Researcher: The target is a MORN repeat-containing protein from Verrucomicrobiae: MHHQRGSKSKVRCLRLVRFADIELRNAIGLALDNPSSIDFFDCLSYFKKEKAPFTGRAQGLDLEGNVMAEGFFVEGRPEGRWTRWHDNGYKREEFLITNGECCYVRHWDESGTSI

The starting nanobody is: QVQLVESGGGPVEAGGSLRLSCAASGRTNNILNMAWFRQAPGKEREFLSVLQRLRGRISIADSVKGRFTMSRDPAKITVYLQMNGLKPEDTAVYYCAATSRVNSLALDNEDAYKDWGQGTQVTVSS

Folding the sequences together gives this model.
């Protein structure tokens, strides 16, 4: 990801949504919301009824409303930093996705110690 | 370089159960997806299930849904395949596979995976 030239810090104005409001659609546009089925076609992530693939930030919450997962999408595909948390709020896993490939996964135990 | 080692296979009577394990070792710090496949003699490899780590999602093939379930060890890079109600047609070599690529729904294609285990034999007698 290239920042533009110039001296200003680039702050992304990304929408923040919930994973529950994102749906996968296959290449012919059918929504894939049945967890008992596997879609064997390439799919992209969309926010609700929007026609364009989602670009922005999404969060997954536990039953108590705590953020348990967060990640970025670019044109419907995972990209950038993806994070999962332990129930106690410490980071659990951190993934770096670049051009569709995971570069790093970092792990921490429930005490916040890197493993 | 990732090493995948399957275990838990063996002979079992029809109707019985087995639990397969796949342990990953070596350079495991970029694994995003781990999957189970099987291959019966003279047939192509068949997709069974996949764990997608980014969202913690497990998907299982319709052909074995209700009999097979996949799970993971929360503390390490190990996945399991619990197989119940085994039938003679489940006789096959079962393989574990892994990839670091983000392939959200092309993961039932064996070509999506770079790393493969040696396989473990499951033999179901009548």
């Amino acid at each position: 990801m290239h920042h533009q030239r110039g001296s200003k810090s680039k702050v992304r104005c990304l929408r923040l949504v919930r994973f529950a409001d994102i749906e996968l659609r296959n290449a012919i546009g059918l929504a894939l919301d049945n967890p008992s089925s596997i879609d064997f076609f390439d799919c992209l992530s969309y926010f609700k009824k929007e026609k364009a693939p989602f670009t922005g930030r999404a969060q997954g919450l536990d039953l108590e409303g705590n953020v348990m997962a967060e990640g970025f999408f670019v044109e419907g595909r995972p990209e950038g930093r993806w994070t999962r948390w332990h129930d106690n709020g410490y980071k659990r896993e951190e993934f770096l996705i670049t051009n569709g490939e995971c570069c790093y996964v970092r792990h921490w135990d429930e005490s916040g110690t890197s493993i | 370089q990732v090493q995948l080692v399957e275990s838990g296979g063996g002979p079992v009577e029809a109707g019985g159960s087995l639990r397969l394990s796949c342990a990953a070792s070596g350079r495991t710090n970029n694994i995003l997806n781990m999957a189970w496949f099987r291959q019966a003699p003279g047939k192509e490899r068949e997709f069974l299930s996949v764990l997608q780590r980014l969202r913690g999602r497990i998907s299982i093939a319709d052909s074995v849904k209700g009999r097979f379930t996949m799970s993971r060890d929360p503390a390490k890079i190990t996945v399991y395949l619990q197989m119940n109600g085994l039938k003679p047609e489940d006789t096959a070599v079962y393989y574990c596979a892994a990839t670091s690529r983000v392939n959200s729904l092309a993961l039932d294609n064996e070509d999506a995976y770079k790393d493969w285990g040696q396989g473990t034999q499951v033999t179901v007698s009548s």

Modeller: All structures and binding outcomes here are computed predictions, not measurements.

Researcher: Numbering each chain sequentially, what does R to P at binder position 53 do? This CDR2 arginine forms a salt bridge with target E93 and rests on F95.

Modeller: Predicted affinity falls, and no reliable pose emerges. Proline removes the charge and may distort the loop.

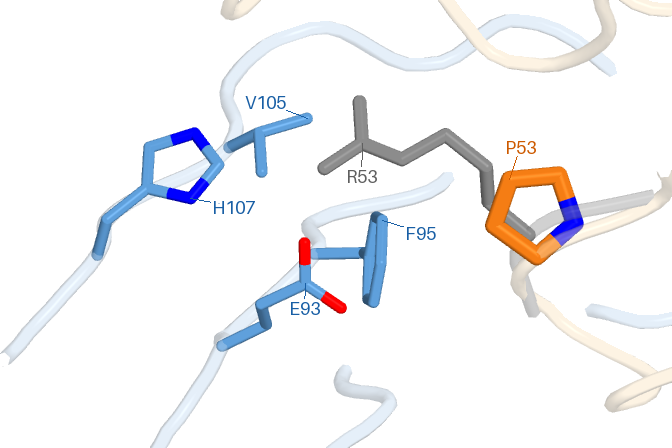
R (gray) to P (orange) at position 53, overlaid on the earlier pose, with target E93 and F95 in blue. Each close-up shows one of several predicted models, with close polar atoms joined by dashes; the text goes by what most predictions agree on, which may be fewer bonds.

Researcher: What about R to Y at position 55 with R to K at 57? The first arginine grazes target F19 and W82, the second N34 and P35.

Modeller: This design scores above the start and becomes the parent sequence. Y55 lies against target W82, while K57 meets target P35 and hydrogen-bonds to its backbone. Either closer fit could help.

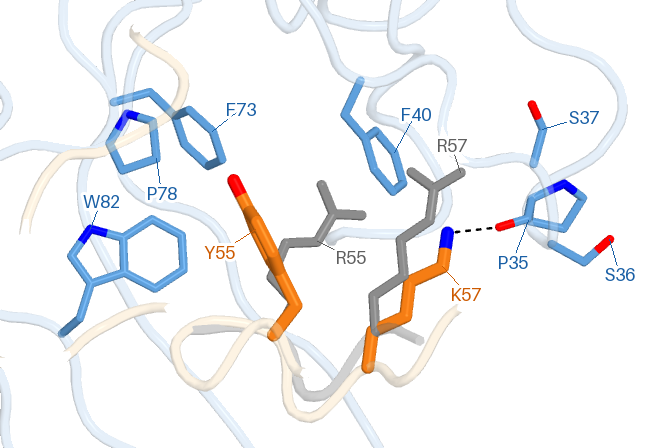
R to Y at 55 and R to K at 57, with target P35 and W82.

Researcher: And L to V at position 54, which nestles against target P78, W82 and F95?

Modeller: Predicted affinity falls sharply, leaving no dependable pose. Valine is probably too short to fill that hydrophobic patch.

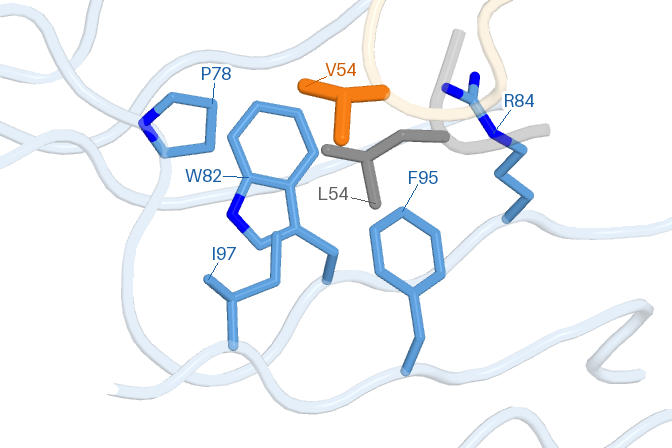
L to V at 54, with target P78, W82 and F95.

Researcher: Take L to N at position 54, on that patch, plus N to L at 30, where CDR1 touches target C102.

Modeller: This is expected to be a much weaker binder, and its placement is uncertain. A polar amide among hydrophobic residues may be costly, though position 30 could contribute.

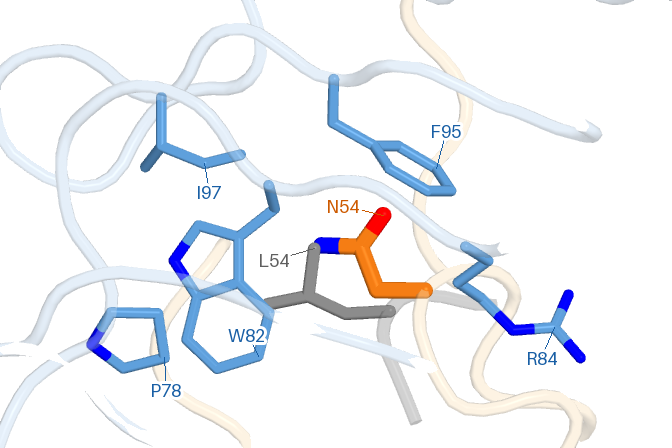
L to N at 54, overlaid on the earlier pose, with target W82 and F95.

Researcher: What of R to W at position 53 with G to D at 56? The arginine contacts target E93, F95 and H107; the glycine skims target R84.

Modeller: Predicted affinity rises, and both substitutions carry forward. W53 lies against target F95 and H107, while D56 meets target R84 and forms a salt bridge with R92. Binder L54 gains a backbone hydrogen bond to target R84. Aromatic packing and charge pairing may both help.

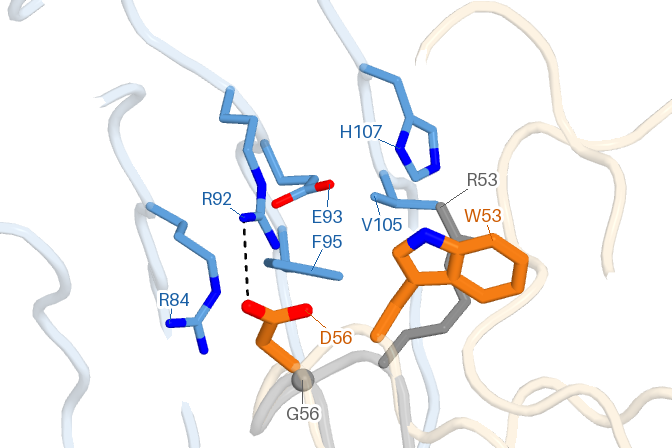
R to W at 53 and G to D at 56, with target R84, R92, F95 and H107.

Researcher: And Q to N at position 52, which has no consistent target contact?

Modeller: It is predicted to stabilize the complex and joins the parent sequence. N52 touches target F41, binder Y55 and K57 reach target F40, and Y55 also meets target P78. The shorter amide may let CDR2 settle closer.

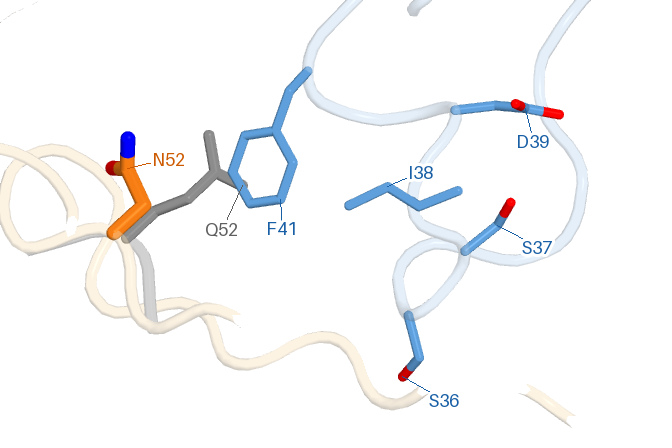
Q to N at 52, with target I38 and F41.

Researcher: In CDR3, consider S to N at position 100 with L to E at 105. The serine hydrogen-bonds to target E101 and, backbone to backbone, C102; the leucine brushes target D42.

Modeller: Predicted affinity is about unchanged, so the parent sequence stays. N100 trades the bond to target E101 for another to the backbone of C102, perhaps an even exchange. E105 remains peripheral.

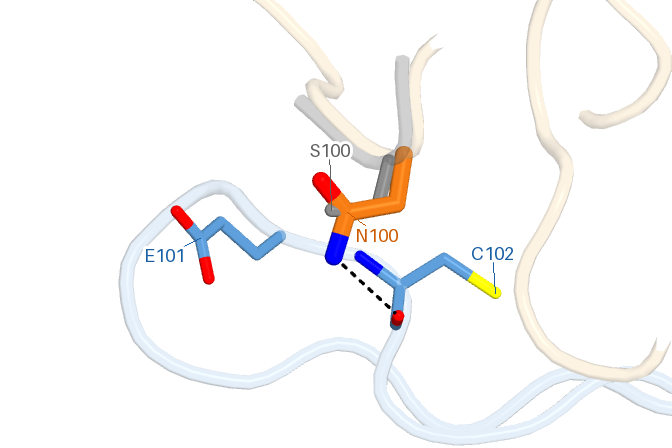
S to N at 100, with target E101 and C102.

Researcher: What about L to E at position 105 alone, beside target D42?

Modeller: It scores far below the parent sequence. E105 has no lasting contact, and binder D56 loses its packing against target R84, although hydrogen bonds to target S37 appear. Repulsion from D42 is conceivable, but the contacts don't explain why the paired design tolerates this glutamate.

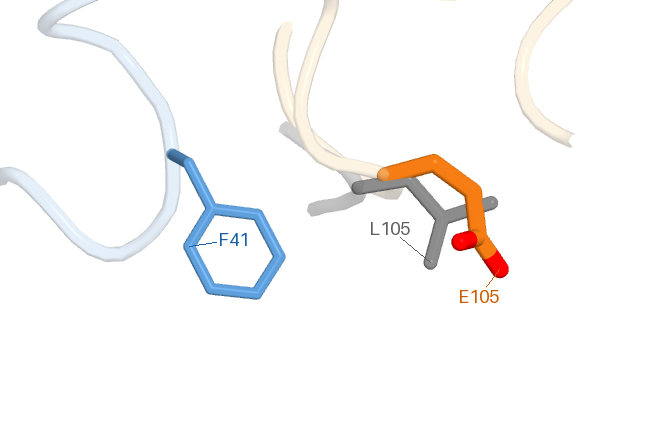
L to E at 105, with target F41.

Researcher: Suppose L to V at position 54 accompanies S to I at 100. The leucine fills the target's hydrophobic patch, and the serine bonds to target E101 and C102.

Modeller: The pair is predicted to weaken binding greatly, with no trustworthy pose. Valine's earlier result suggests it could be enough to account for this.

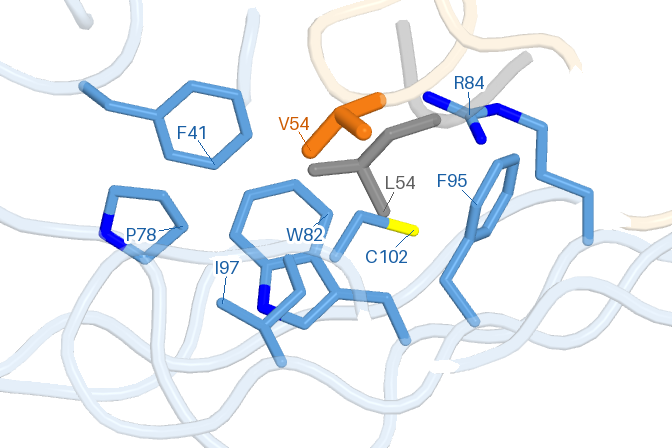
L to V at 54, with target P78, W82, F95 and I97.

Researcher: How about N to R at position 52, against target F41, with S to N at 100, bonded to target E101 and C102?

Modeller: Predicted affinity falls steeply, and the pose changes. R52 keeps target F41 and bonds to D42 and the G100 backbone, but binder N100 loses steady contact. The long arginine may favor an arrangement that displaces CDR3.

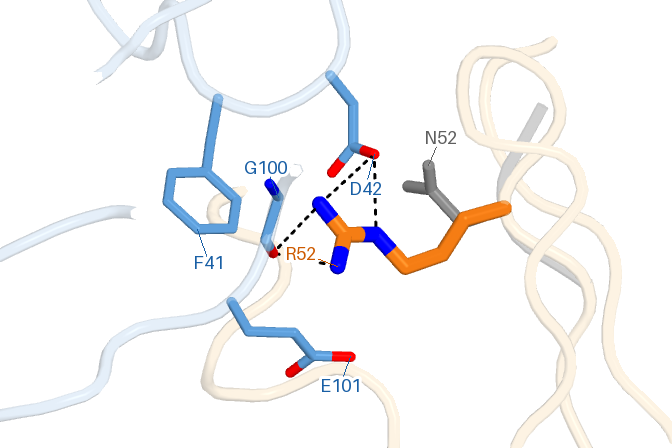
N to R at 52, with the old binder overlaid on the new pose beside target F41, D42 and G100.

Researcher: And S to L at position 100 with L to K at 107? The serine holds target E101 and C102; the leucine touches target F41.

Modeller: A far weaker binder is expected, with no convincing placement. Losing the hydroxyl or putting charge against an aromatic ring could be responsible.

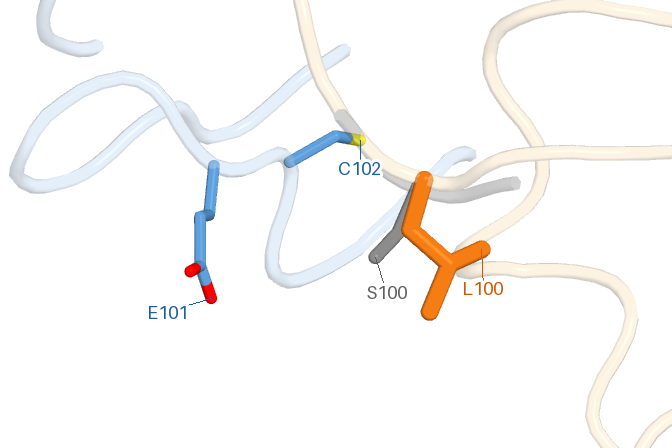
S to L at 100, with target E101 and C102.

Researcher: Consider V to L at position 102 with L to E at 107. The valine fits against target P78, I97, G100 and E101, the leucine against target F41.

Modeller: This design scores below the parent sequence. L102 keeps its backbone bond to target G100 but loses I97 and E101. E107 exchanges target F41 for a hydrogen bond to S37. Lost hydrophobic packing at either site may matter.

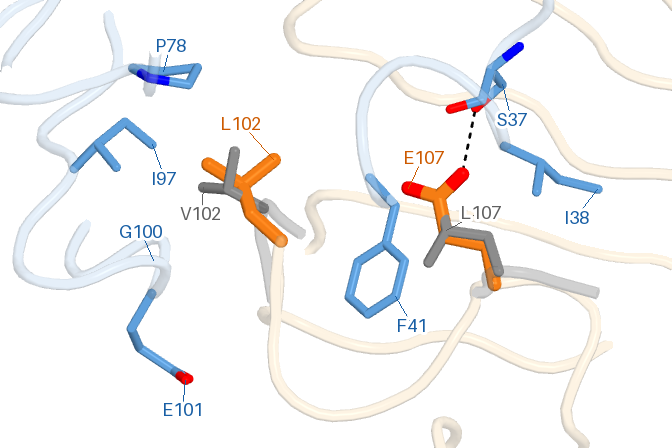
V to L at 102 and L to E at 107, with target S37, F41, P78 and I97.

Researcher: What happens with I to V at position 58 and S to W at 59? The isoleucine grazes target S36; the serine hydrogen-bonds to the backbone of target S36 and I38.

Modeller: They are predicted to destabilize the complex severely. W59 touches target N34, P35 and I38 without those bonds, and binder F47, K57 and L107 lose packing on the target helix. Tryptophan's bulk may wedge the surfaces apart.

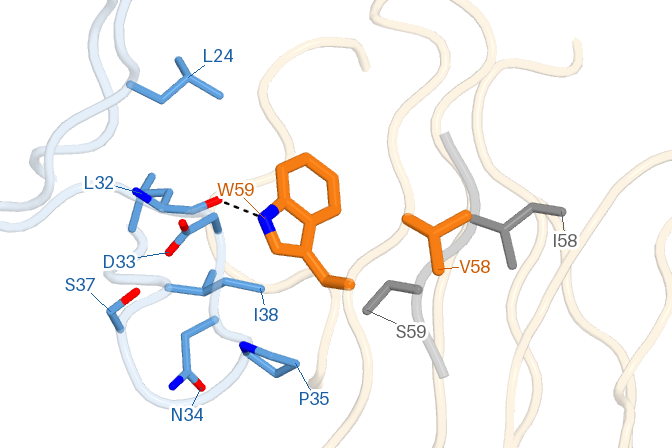
S to W at 59 and I to V at 58, with target N34, P35 and I38.

Researcher: And N to Q at position 29, backbone-bonded to target V105, with V to L at 102, against target P78, I97, G100 and E101?

Modeller: Predicted affinity falls a long way. Both backbone bonds survive and Q29 adds target Y104, but L102 again loses target I97 and E101. Leucine may fit poorly, though neither substitution is isolated.

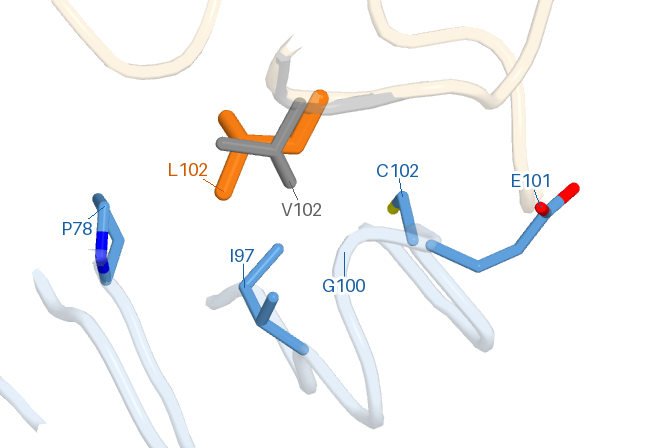
V to L at 102, with target P78, I97 and G100.

Researcher: What about N to W at position 30 with A to K at 106? The originals only skim target C102 through V105, and D42, respectively.

Modeller: The design scores about level with the parent sequence, which is retained. Both new side chains remain at the margin, probably explaining the indifference.

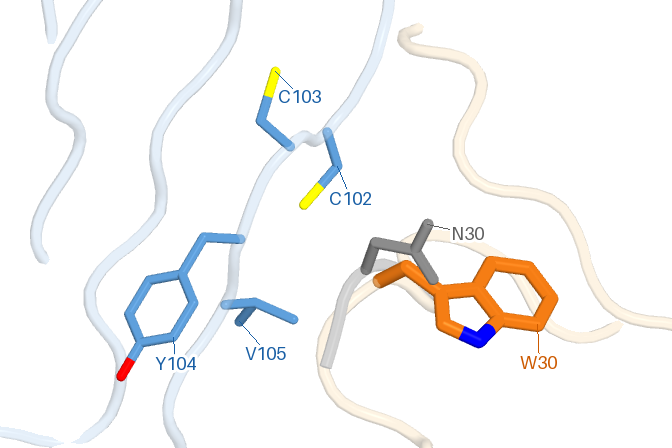
N to W at 30, with target C102 and V105.

Researcher: Take K to W at position 57, against target F40 and F41, with N to Y at 103, against target R77.

Modeller: This is expected to be a weaker binder. W57 spreads over target P35 through S37 and F40, while Y103 adds target F41, P78 and G100. However, binder S59 loses its bond to the target I38 backbone, suggesting that the bulk disturbs the fit.

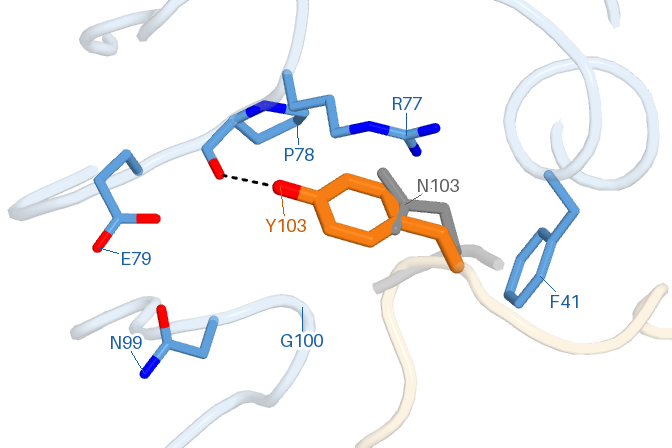
N to Y at 103, with target F41, R77 and P78.

Researcher: And L to F at both positions 54 and 107? The first leucine contacts target P78, W82, F95 and I97, the second F41.

Modeller: Predicted affinity falls. Both rings keep those partners, but binder W53 loses target F95, and Y55 loses target P78 and W82, despite gains elsewhere. The larger F54 may crowd its neighbors.

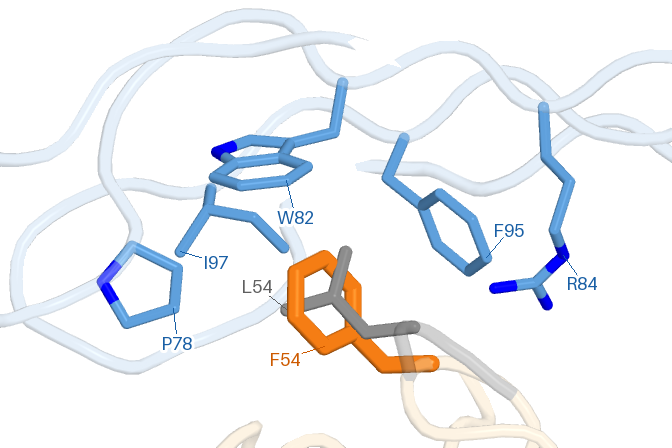
L to F at 54, with target P78, W82, F95 and I97.

Researcher: What of L to P at position 54, on the same patch, with Y to T at 55, against target F40, F41, P78 and W82?

Modeller: It scores far below the parent sequence and has no credible pose. Both side chains shrink, probably uncovering the patch, and proline may bend CDR2.

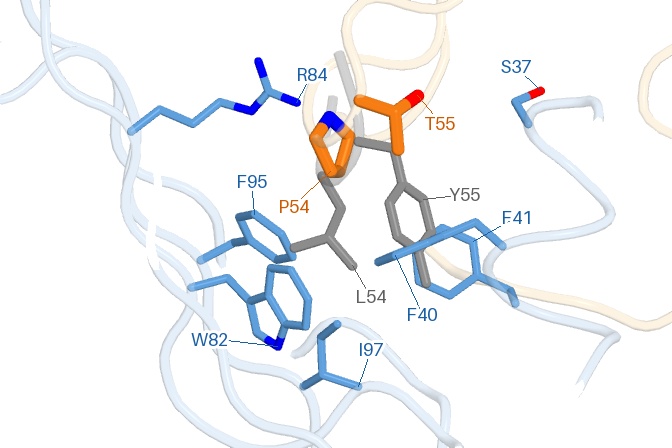
L to P at 54 and Y to T at 55, with target F40, F41, W82 and F95.

Researcher: Which design is best overall?

Modeller: The one carrying N52, W53, Y55, D56 and K57. Its predicted affinity is far above the start's, with moderate confidence in the interface: QVQLVESGGGPVEAGGSLRLSCAASGRTNNILNMAWFRQAPGKEREFLSVLNWLYDKISIADSVKGRFTMSRDPAKITVYLQMNGLKPEDTAVYYCAATSRVNSLALDNEDAYKDWGQGTQVTVSS

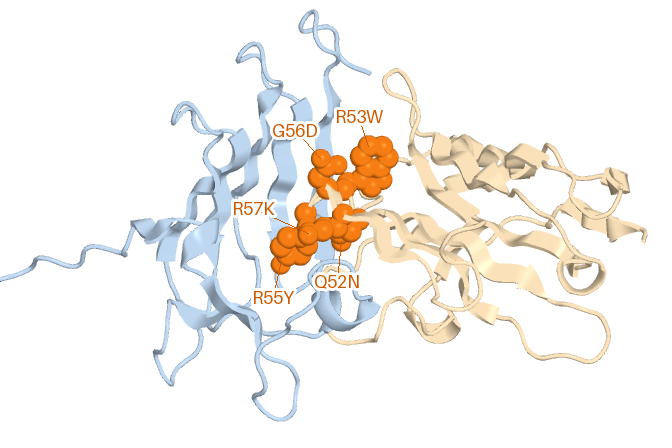
The final complex, with the target pale blue, the binder pale orange and substituted side chains as orange spheres.

Researcher: What does this target want from a binder?

Modeller: The predictions favor a CDR2 built around leucine at 54, covering target P78, W82, F95 and I97. They favor a short amide at 52 and, on evidence from paired substitutions, aromatics at 53 and 55, an acid at 56 facing target R92, and lysine at 57.

Around that core, they favor small hydrogen-bonding residues at 59 and 100, valine at 102 and leucine at 107, with backbone bonds from binder 29, 100 and 102 to target V105, C102 and G100. They disfavor shortening, enlarging or adding polarity at 54, proline at 53 or 54, and glutamate alone at 105. Designs with charge at 107 or bulk at 52, 57 or 59 also score lower, so new contacts seem useful only when the surrounding fit survives.